A Nanobody on the Surface of Integration Host Factor Subunit Beta

The surface that the binder covers is a mostly greasy patch where two helices meet the edge of a strand, with a third, shorter helix contributing at one side. Its center is built from aliphatic and aromatic side chains, while acidic and basic residues stand around the rim. The target is the beta subunit of integration host factor, a bacterial protein that binds and sharply bends DNA. The binder is a nanobody, a single antibody domain that makes contact through three loops (CDR1, CDR2 and CDR3) and part of its framework. Everything described here, structures and outcomes alike, was computed; none of it was measured in an assay.

Target sequence: MNKSELIKALAEETNIPFDDASLVVNTFIDAMKKSLIAGERIEIRGFGSFKIKEYGGYAGRNPKTGESVSVIPKRLPFFRAGKELKEFINQ

Starting nanobody sequence: QVKLQESGGGLVQPGESLTLSCAVSVRIDSFALLGWYRQAPGKQREMVASILFNGRTLYLDSVKGRFTVSRDNTKNTVKLQMNSLKPEDTAIYYCNALRLTAAGASFYWGQGTQVTVSS

Structure prediction before any mutation:
Amino acid sequence: MNKSELIKALAEETNIPFDDASLVVNTFIDAMKKSLIAGERIEIRGFGSFKIKEYGGYAGRNPKTGESVSVIPKRLPFFRAGKELKEFINQ
Amino acid sequence: QVKLQESGGGLVQPGESLTLSCAVSVRIDSFALLGWYRQAPGKQREMVASILFNGRTLYLDSVKGRFTVSRDNTKNTVKLQMNSLKPEDTAIYYCNALRLTAAGASFYWGQGTQVTVSS
Repeated sequence: MNKSELIKALAEETNIPFDDASLVVNTFIDAMKKSLIAGERIEIRGFGSFKIKEYGGYAGRNPKTGESVSVIPKRLPFFRAGKELKEFINQ
Repeated sequence: QVKLQESGGGLVQPGESLTLSCAVSVRIDSFALLGWYRQAPGKQREMVASILFNGRTLYLDSVKGRFTVSRDNTKNTVKLQMNSLKPEDTAIYYCNALRLTAAGASFYWGQGTQVTVSS
């Protein structure tokens, strides 16, 4: 399911025009992206939380070729489901 | 029953200020996104200013520096301070709230308040 299909499904389920649903969903996604890039935690009560985790880098060698290998530190988004969402899914 | 009621619209001259207020019938600290949208005649609705639940704000580029969105969780209101108003700001302004729960998403719109900036 892509974003457009999700917006369509949500608009139909809530009985609002697609363009209005799209506008609000896109605004929410943009706000979340900017918050995460800035290193802010996002916590949505009753649903879950999003944050950025950093993974350390290192330098080493490929054991088969002997070539130097560098593992660059990464920033990855993480979602942690809240209690209410976990309970809802397991009904 | 979540209800949103906008107020503070009116007719003003260019360069003047208005404050829009949105009264929400429930606690607003549970909403994922709160904000203001506008629609001019013959145009699509557009986002003007929004607040994420963590306090991060977003603005339409043409209103940055002139408009300020804020919320008061104690009074359950969302406000839009509009300074240096221009004829291009003429529109119906709508308050919107997005709630996300384990059960799903809900959108709530107010009925709108007219802002007219004379040309």

Residues are numbered sequentially along each chain. In the starting model, the nanobody's Leu33, Leu52, Leu98 and Leu100 lay over the target's Phe28, and its Phe107 reached into a pocket lined by the target's Leu10, Ile16, Ala21, Val24 and Val25. At the rim, the nanobody's Arg45 and Arg56 formed salt bridges with the target's Asp20 and Glu40. This design served as the first template, the design to which each new candidate was compared.

The first candidate carried three mutations, Ala32Trp and Leu33Ile in CDR1 and Phe53Ser in CDR2. In the template, Ala32 sat against the target's Phe28, Leu33 against Thr27 and Phe28, and Phe53 against Ile42, Glu43 and Ile44. The triple variant's affinity probably sank below that of the template, which was kept. The model gave no reliable placement for the new side chains, so their contacts cannot be read. One possibility is that tryptophan was too large for the space alanine had filled.

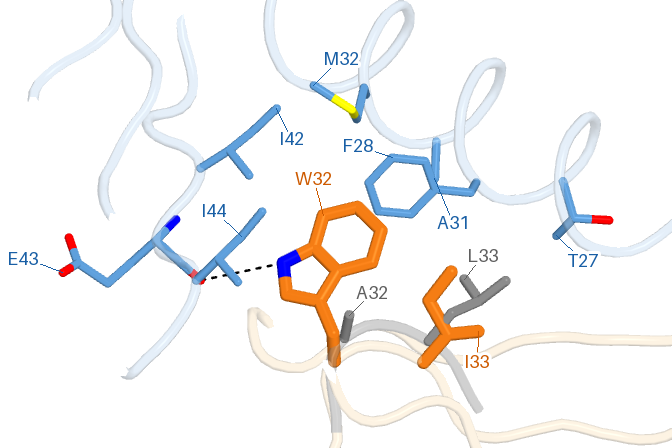
Close-up of Ala32Trp and Leu33Ile, with the old side chains in gray, the new ones in orange and the target's residues, among them Thr27, Phe28, Ile42 and Ile44, in blue. Each close-up shows one of several predicted models, with close polar atoms joined by dashes; some don't hold up in repeat predictions, and the text doesn't count them.

The next candidate combined Leu52Gln and Leu58Arg in CDR2 with Ala105Gln in CDR3. Leu52 had rested on the target's Phe28, Ala31 and Met32, and Leu58 on Asp30, Ala31 and Lys34; Ala105 only grazed Leu10 and Thr14. Complex formation with the target was predicted to suffer a loss, and the template stayed in place. Again no dependable pose emerged. Two polar side chains had replaced leucines that faced a largely nonpolar surface, which probably cost favorable burial.

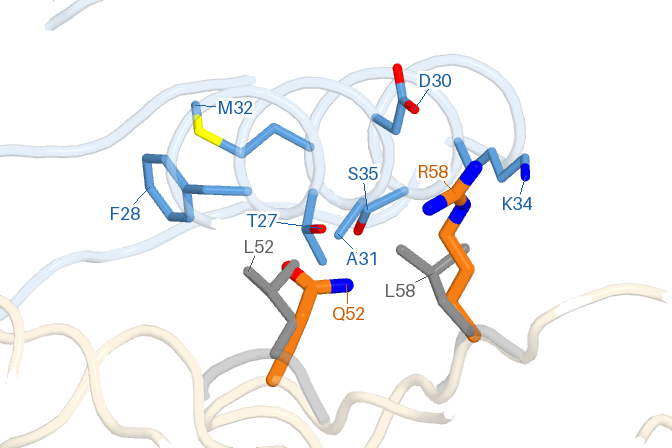
Close-up of Leu58Arg and Leu52Gln, laid onto the template's pose, with the target's Phe28, Asp30, Ala31, Met32 and Lys34 among the residues drawn.

A third candidate brought together Phe53Ser and Leu58Met in CDR2 and Phe107Leu in CDR3. Phe53 and Leu58 had the contacts already described, and Phe107 filled the pocket around the target's Leu10, Ile16, Ala21, Val24 and Val25. For this variant, the predicted binding affinity improved by a large margin, and it became the new template. Ser53 now hydrogen-bonded to the backbone of the target's Glu43, Met58 kept Ala31 and Lys34, and Leu107 kept all of its pocket except Val25. The smaller Leu107 may have fitted the pocket with less crowding, but the three mutations cannot be credited separately.

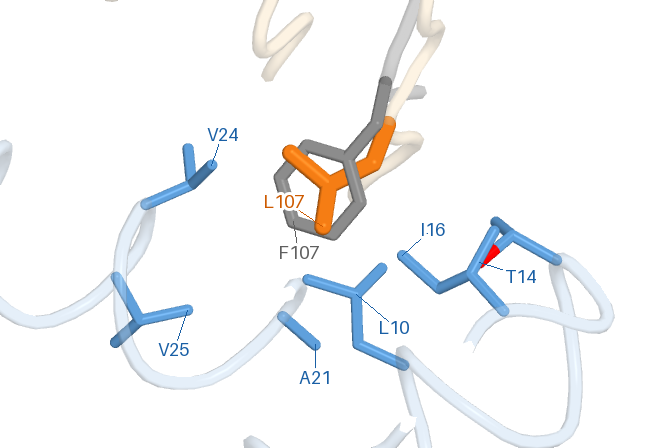
Close-up of Phe107Leu, with the target's Leu10, Thr14, Ile16, Ala21, Val24 and Val25.

From this template came a candidate with Ser53Lys and Arg56Leu in CDR2 and Leu98His in CDR3. Ser53 held its hydrogen bond to the backbone of the target's Glu43, Arg56 lay along Lys34 and Ser35 and bridged to Glu40, and Leu98 covered Phe28. The variant's affinity probably sank far below that of the template, which was retained. No trustworthy pose was found. Leucine at position 56 carries no charge to pair with the target's Glu40, a likely part of the cost.

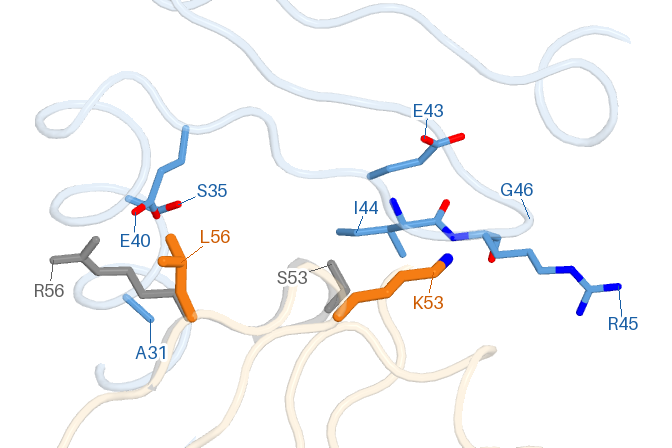
Close-up of Arg56Leu and Ser53Lys, laid onto the template's pose, with the target's Ser35, Glu40, Glu43 and Ile44 among the residues drawn.

Another candidate took Leu52Tyr and Ser53Leu in CDR2 and Thr101Leu in CDR3. Leu52 touched the target's Phe28, Ala31, Met32 and Ile42, Ser53 bonded to the Glu43 backbone, and Thr101 brushed Gly46 and Phe47. Complex formation was predicted to show a large loss, so the template did not change. Tyr52 retained all four neighbors, whereas Leu53 exchanged the hydrogen bond for packing against the target's Ile44. That lost polar contact may have mattered, though other nanobody residues also shifted.

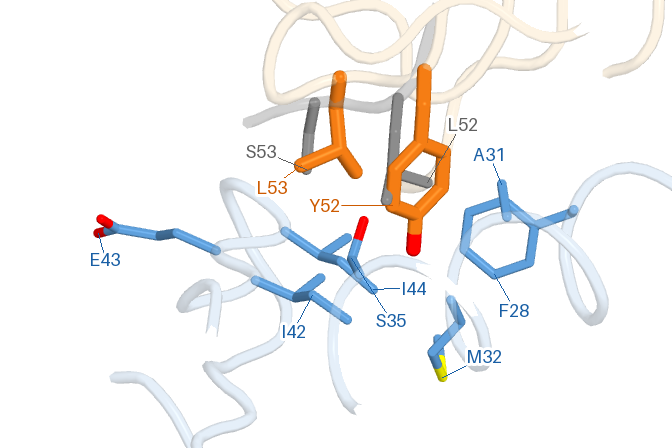
Close-up of Leu52Tyr and Ser53Leu, with the target's Phe28, Ala31, Met32, Ile42, Glu43 and Ile44 among the residues drawn.

Asn54Asp in CDR2 was next tried with Ala102Ser and Ala105Pro in CDR3. Asn54 hydrogen-bonded to the target's Ser35 and to the backbone of Arg41. Ala102 shared a backbone-to-backbone hydrogen bond with Gly46 and nestled against Glu84, Leu85 and Phe88, while Ala105 lightly touched Leu10 and Glu13. For the variant, the predicted binding affinity declined steeply, and the template stood. Asp54 now sat near the target's Glu40, where two negative charges would be expected to repel. Ser102 lost the bond to Gly46, and Pro105 gained only packing on Leu10.

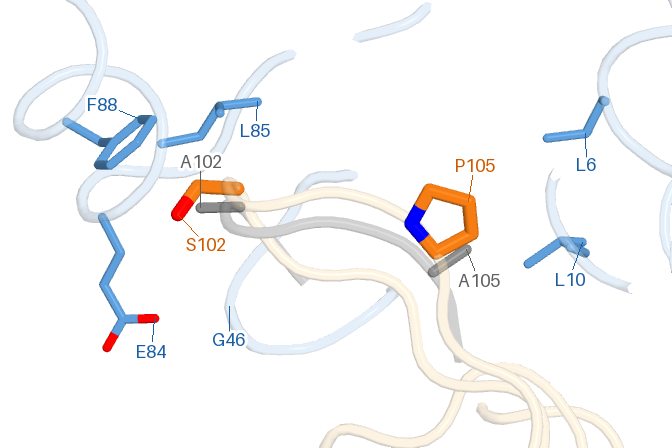
Close-up of Ala102Ser and Ala105Pro, with the target's Leu10, Gly46, Glu84, Leu85 and Phe88 among the residues drawn.

The following candidate joined Arg27Lys and Leu33Tyr in CDR1 to Leu107Phe in CDR3. Arg27 lay near the target's Arg45, a like charge; Leu33 covered Thr27 and Phe28; Leu107 occupied the pocket of Leu10, Ile16, Ala21 and Val24. The variant's affinity probably sank far below that of the template, which was carried on. Lys27 found no steady partner, yet Tyr33 added contact with the target's Val24, and Phe107 regained Val25. The contacts therefore do not explain the fall.

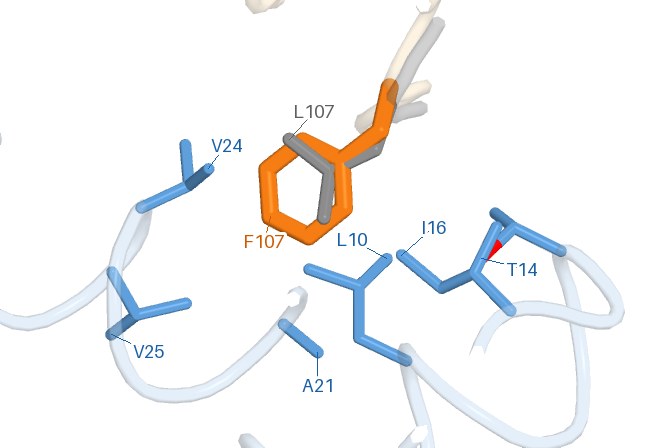
Close-up of Leu107Phe, with the target's Leu10, Thr14, Ile16, Ala21, Val24 and Val25.

Two neighboring CDR3 mutations, Leu100Ile and Thr101Gln, made up the next candidate. Leu100 packed against the target's Ile44 and Phe47, and Thr101 brushed Gly46 and Phe47. Complex formation was predicted to show a gain, and this variant became the template. Ile100 kept both neighbors and also met Phe28, while Gln101 still made only light contact. Elsewhere, the nanobody's Leu98 now reached the target's Val24 and its Ala103 reached Phe88. The branched isoleucine may have suited this greasy corner, although the pair was never separated.

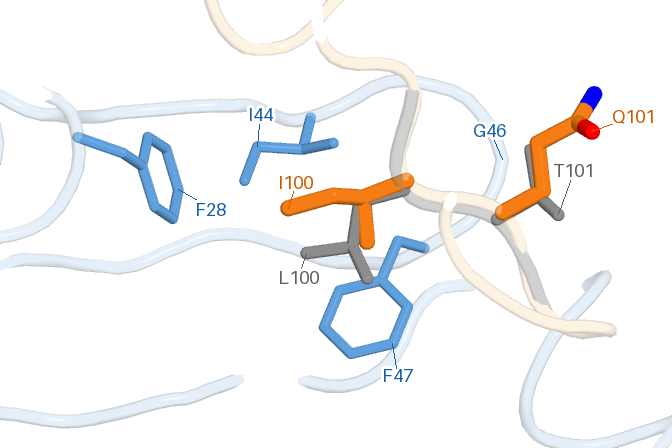
Close-up of Leu100Ile and Thr101Gln, with the target's Phe28, Ile44, Gly46 and Phe47.

Ser50Asp in CDR2 and Ala103Ser in CDR3 were then combined. Ser50 scarcely met the target's Thr27, and Ala103 lay against Phe88. For the double variant, the predicted binding affinity declined sharply, leaving the template unchanged. The new contacts could not be assigned with confidence. Aspartate would place a negative charge beside a mostly nonpolar part of the interface, which is a plausible, unproven reason.

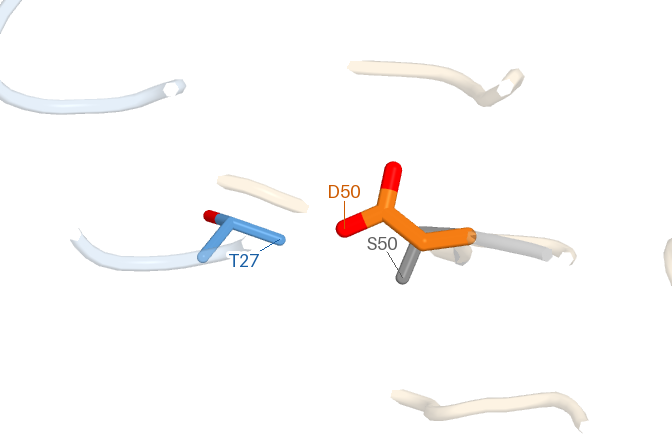
Close-up of Ser50Asp, laid onto the template's pose, with the target's Thr27.

A further candidate held Ala32Met in CDR1, Leu52Gln in CDR2 and Leu107Tyr in CDR3. Ala32 touched the target's Phe28 and Ile44, Leu52 spanned Phe28, Ala31, Met32 and Ile42, and Leu107 filled its usual pocket. The variant's affinity probably sank far below that of the template, which was kept. Without a confident pose, the cause stays open, but glutamine again put a polar group where leucine had met nonpolar side chains.

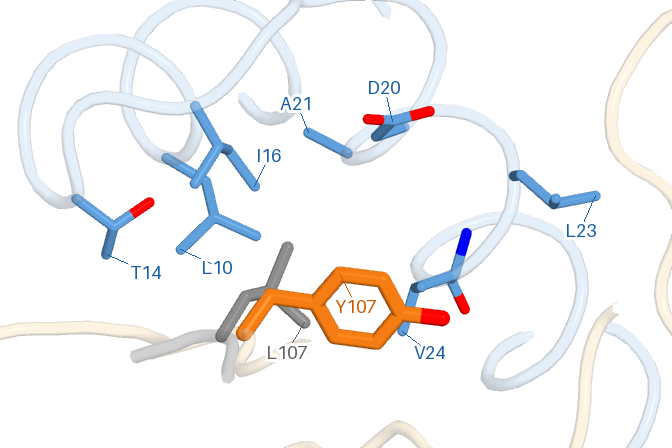
Close-up of Leu107Tyr, laid onto the template's pose, with the target's Leu10, Ile16, Ala21 and Val24 among the residues drawn.

Leu107Tyr returned in a candidate with Leu98Trp and Ser106Met, all in CDR3. Leu98 packed on the target's Val24 and Phe28, Ser106 grazed Leu10 and Thr14, and Leu107 sat in its pocket. Complex formation was predicted to show a large loss, and the template remained. Trp98 gained Val25, but Met106 had no steady contact, and Tyr107 gave up Ala21 while meeting Thr14. A bulkier, partly polar ring probably suited the pocket less well than leucine.

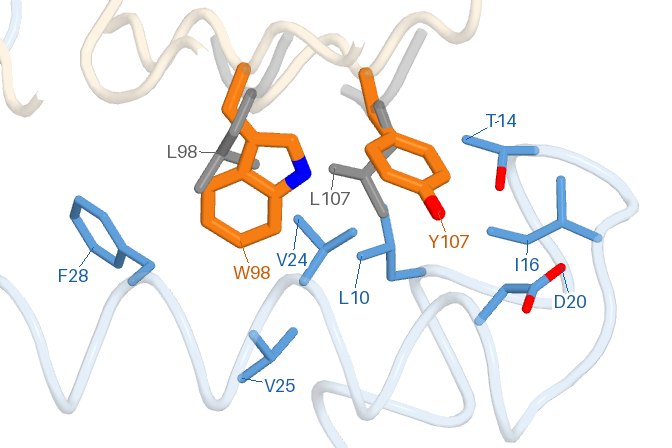
Close-up of Leu107Tyr and Leu98Trp, with the target's Leu10, Thr14, Ile16, Val24, Val25 and Phe28 among the residues drawn.

Ile100Ala and Leu107Ser, both in CDR3, shortened two side chains at once. Ile100 had covered the target's Phe28, Ile44 and Phe47, and Leu107 had covered Leu10, Ile16, Ala21 and Val24. For the variant, the predicted binding affinity declined greatly, and the template was not replaced. No reliable pose was obtained. Both mutations removed nonpolar bulk, so lost hydrophobic packing is the likeliest explanation.

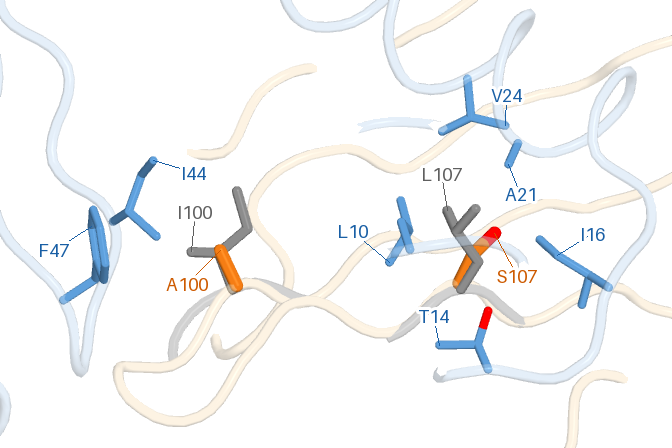
Close-up of Leu107Ser and Ile100Ala, laid onto the template's pose, with the target's Leu10, Ile16, Val24, Ile44 and Phe47 among the residues drawn.

The next CDR3 pair was Asn96Asp and Leu107Gly. Asn96 leaned on the target's Val24, and Leu107 held its pocket. The variant's affinity probably sank far below that of the template, which was retained. The nanobody settled in a different pose, with Asp96 near the target's Asp20 and Gly107 only skimming Thr14 and Ile16. Glycine has no side chain to fill a pocket, and the paired negative charges would also be unfavorable.

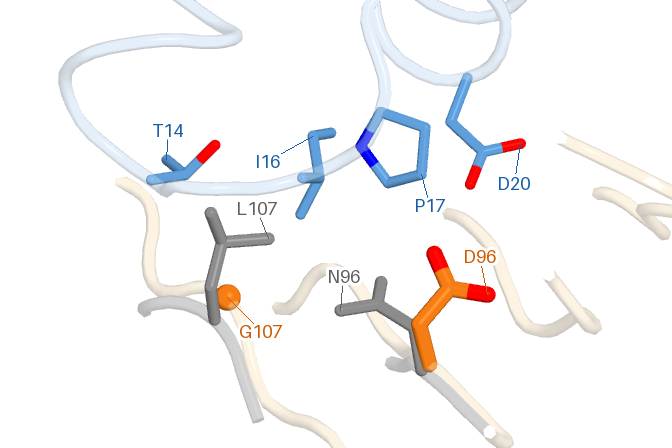
Close-up of Leu107Gly and Asn96Asp, with the old binder laid onto the new pose and the target's Thr14, Ile16, Pro17 and Asp20.

Leu52Gly and Arg56Lys in CDR2 were joined with Ala102Tyr in CDR3. Leu52 covered the target's Phe28, Ala31, Met32 and Ile42; Arg56 bridged to Glu40; Ala102 bonded through its backbone to Gly46 and packed on Glu84, Leu85 and Phe88. Complex formation was predicted to show a large loss, so the template persisted. The pose changed: Gly52 barely met the target's Leu23, Lys56 lay on Leu23 with no salt bridge, and Tyr102 moved to Gly46 and Phe47. Tyrosine may simply have been too big for alanine's place.

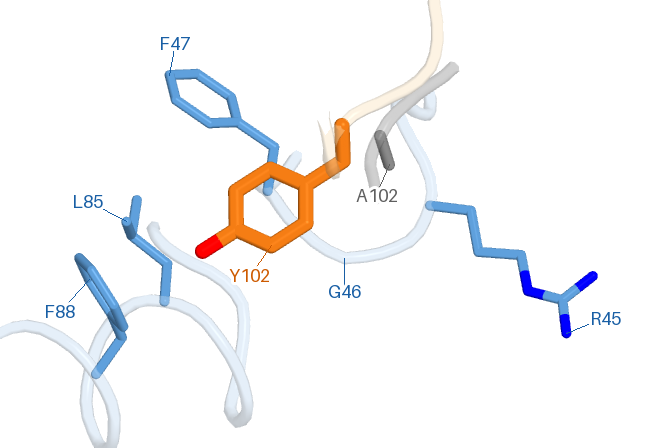
Close-up of Ala102Tyr, with the old binder laid onto the new pose and the target's Arg45, Gly46, Phe47, Leu85 and Phe88.

Another candidate united Leu33Ile in CDR1 with Ser53Phe and Met58Ile in CDR2. Leu33 packed on the target's Thr27 and Phe28, Ser53 bonded to the Glu43 backbone, and Met58 touched Asp30 and Ala31. For the variant, the predicted binding affinity declined markedly, and the template held. Ile33 kept its contacts, but Phe53 packed on the target's Glu43 and Arg45 without the hydrogen bond, and Ile58 met only Ala31. Losing the polar contact at position 53 may have contributed.

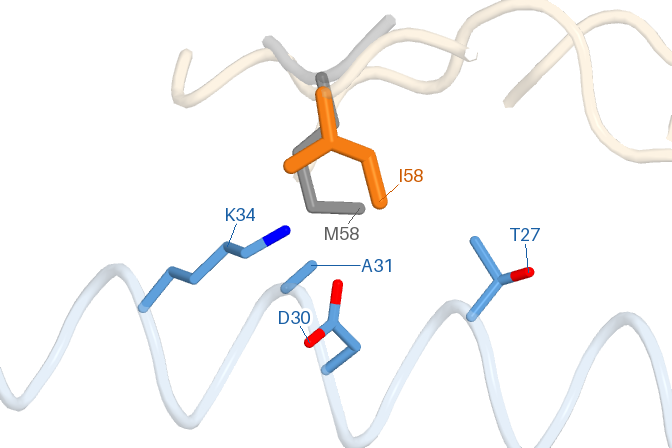
Close-up of Met58Ile, with the target's Thr27, Asp30, Ala31 and Lys34.

Met58Leu in CDR2 was next paired with Asn96Leu and Leu98Phe in CDR3. Met58 touched the target's Asp30 and Ala31, Asn96 touched Val24, and Leu98 touched Val24 and Phe28. The variant's affinity probably sank below that of the template, which was kept. Leu58 added Lys34, Leu96 kept Val24 and Phe98 extended to Leu10, but the nanobody's Leu107 lost both Leu10 and Ala21. The larger Phe98 may have disturbed its neighbor's packing.

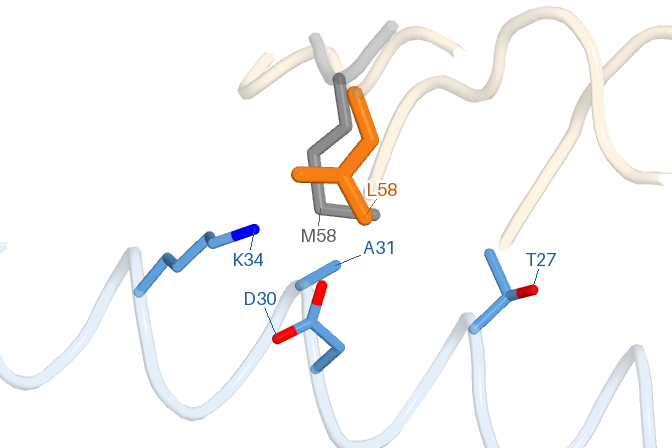
Close-up of Met58Leu, with the target's Thr27, Asp30, Ala31 and Lys34.

Asp29Ser in CDR1 and Asn96Tyr in CDR3 formed the next candidate. Asp29 made a salt bridge with the target's Arg45, and Asn96 packed on Val24. Complex formation was predicted to show a loss, and the template was unchanged. Ser29 scarcely touched Arg45, and Tyr96 made only slight contact with Val24 and Thr27. An uncharged serine cannot replace the salt bridge, a probable part of the loss.

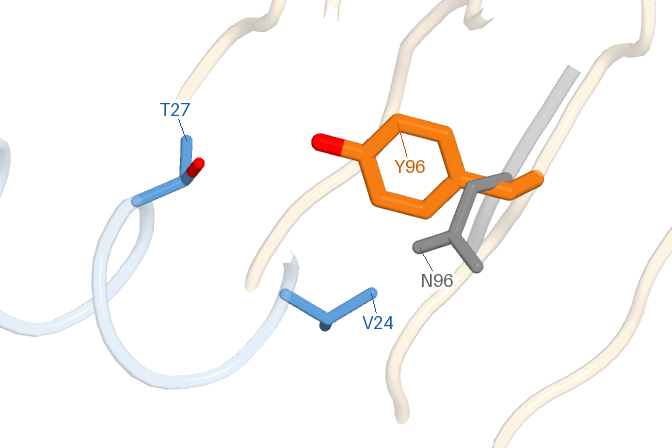
Close-up of Asn96Tyr, with the target's Val24 and Thr27.

The best design overall was therefore the template established by Leu100Ile and Thr101Gln, which also carried Phe53Ser, Leu58Met and Phe107Leu. Its affinity was predicted to be far above that of the starting nanobody.

Final nanobody sequence: QVKLQESGGGLVQPGESLTLSCAVSVRIDSFALLGWYRQAPGKQREMVASILSNGRTMYLDSVKGRFTVSRDNTKNTVKLQMNSLKPEDTAIYYCNALRIQAAGASLYWGQGTQVTVSS

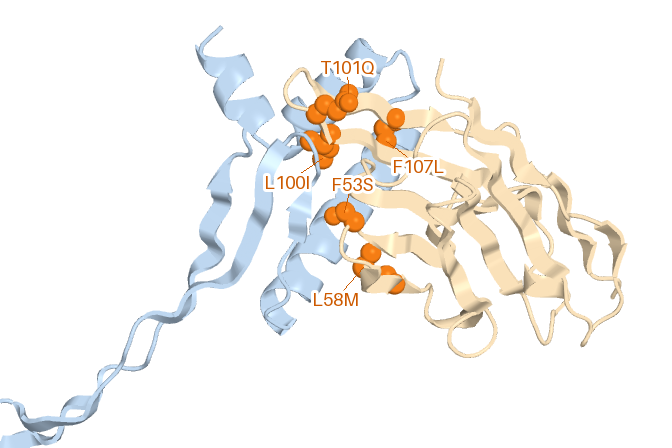
The whole final complex, with the target in pale blue, the binder in pale orange and the side chains that differ from the start shown as orange spheres.

What this target appears to want is a nonpolar center with carefully matched charges around it. Every candidate combined mutations, so these lessons describe what the predictions favor, not the proven effect of any one residue. In the nanobody, position 107 favored leucine for the pocket around the target's Leu10, Ile16, Ala21 and Val24; phenylalanine, tyrosine, serine and glycine all appeared in weaker-ranked designs. Position 52 favored leucine over glutamine, tyrosine or glycine, and position 98 favored leucine over histidine, tryptophan or phenylalanine. Isoleucine at position 100 and methionine at position 58 belonged to the best design, though their separate contributions remain uncertain.

Small residues were favored at positions 32 and 102, the latter beside the target's Gly46, Leu85 and Phe88. At the rim, the predictions favored side chains that answer the target's own groups: Asp29 for Arg45, Arg56 for Glu40, Ser53 for the Glu43 backbone, and neutral Asn54 for Ser35 and the Arg41 backbone. What to avoid follows from the same pattern: polar replacements for the central leucines, negative charges near the target's Asp20 or Glu40, and large side chains where alanine fits. Added contact alone is a poor guide, since several candidates gained neighbors and still fell in the predicted ranking.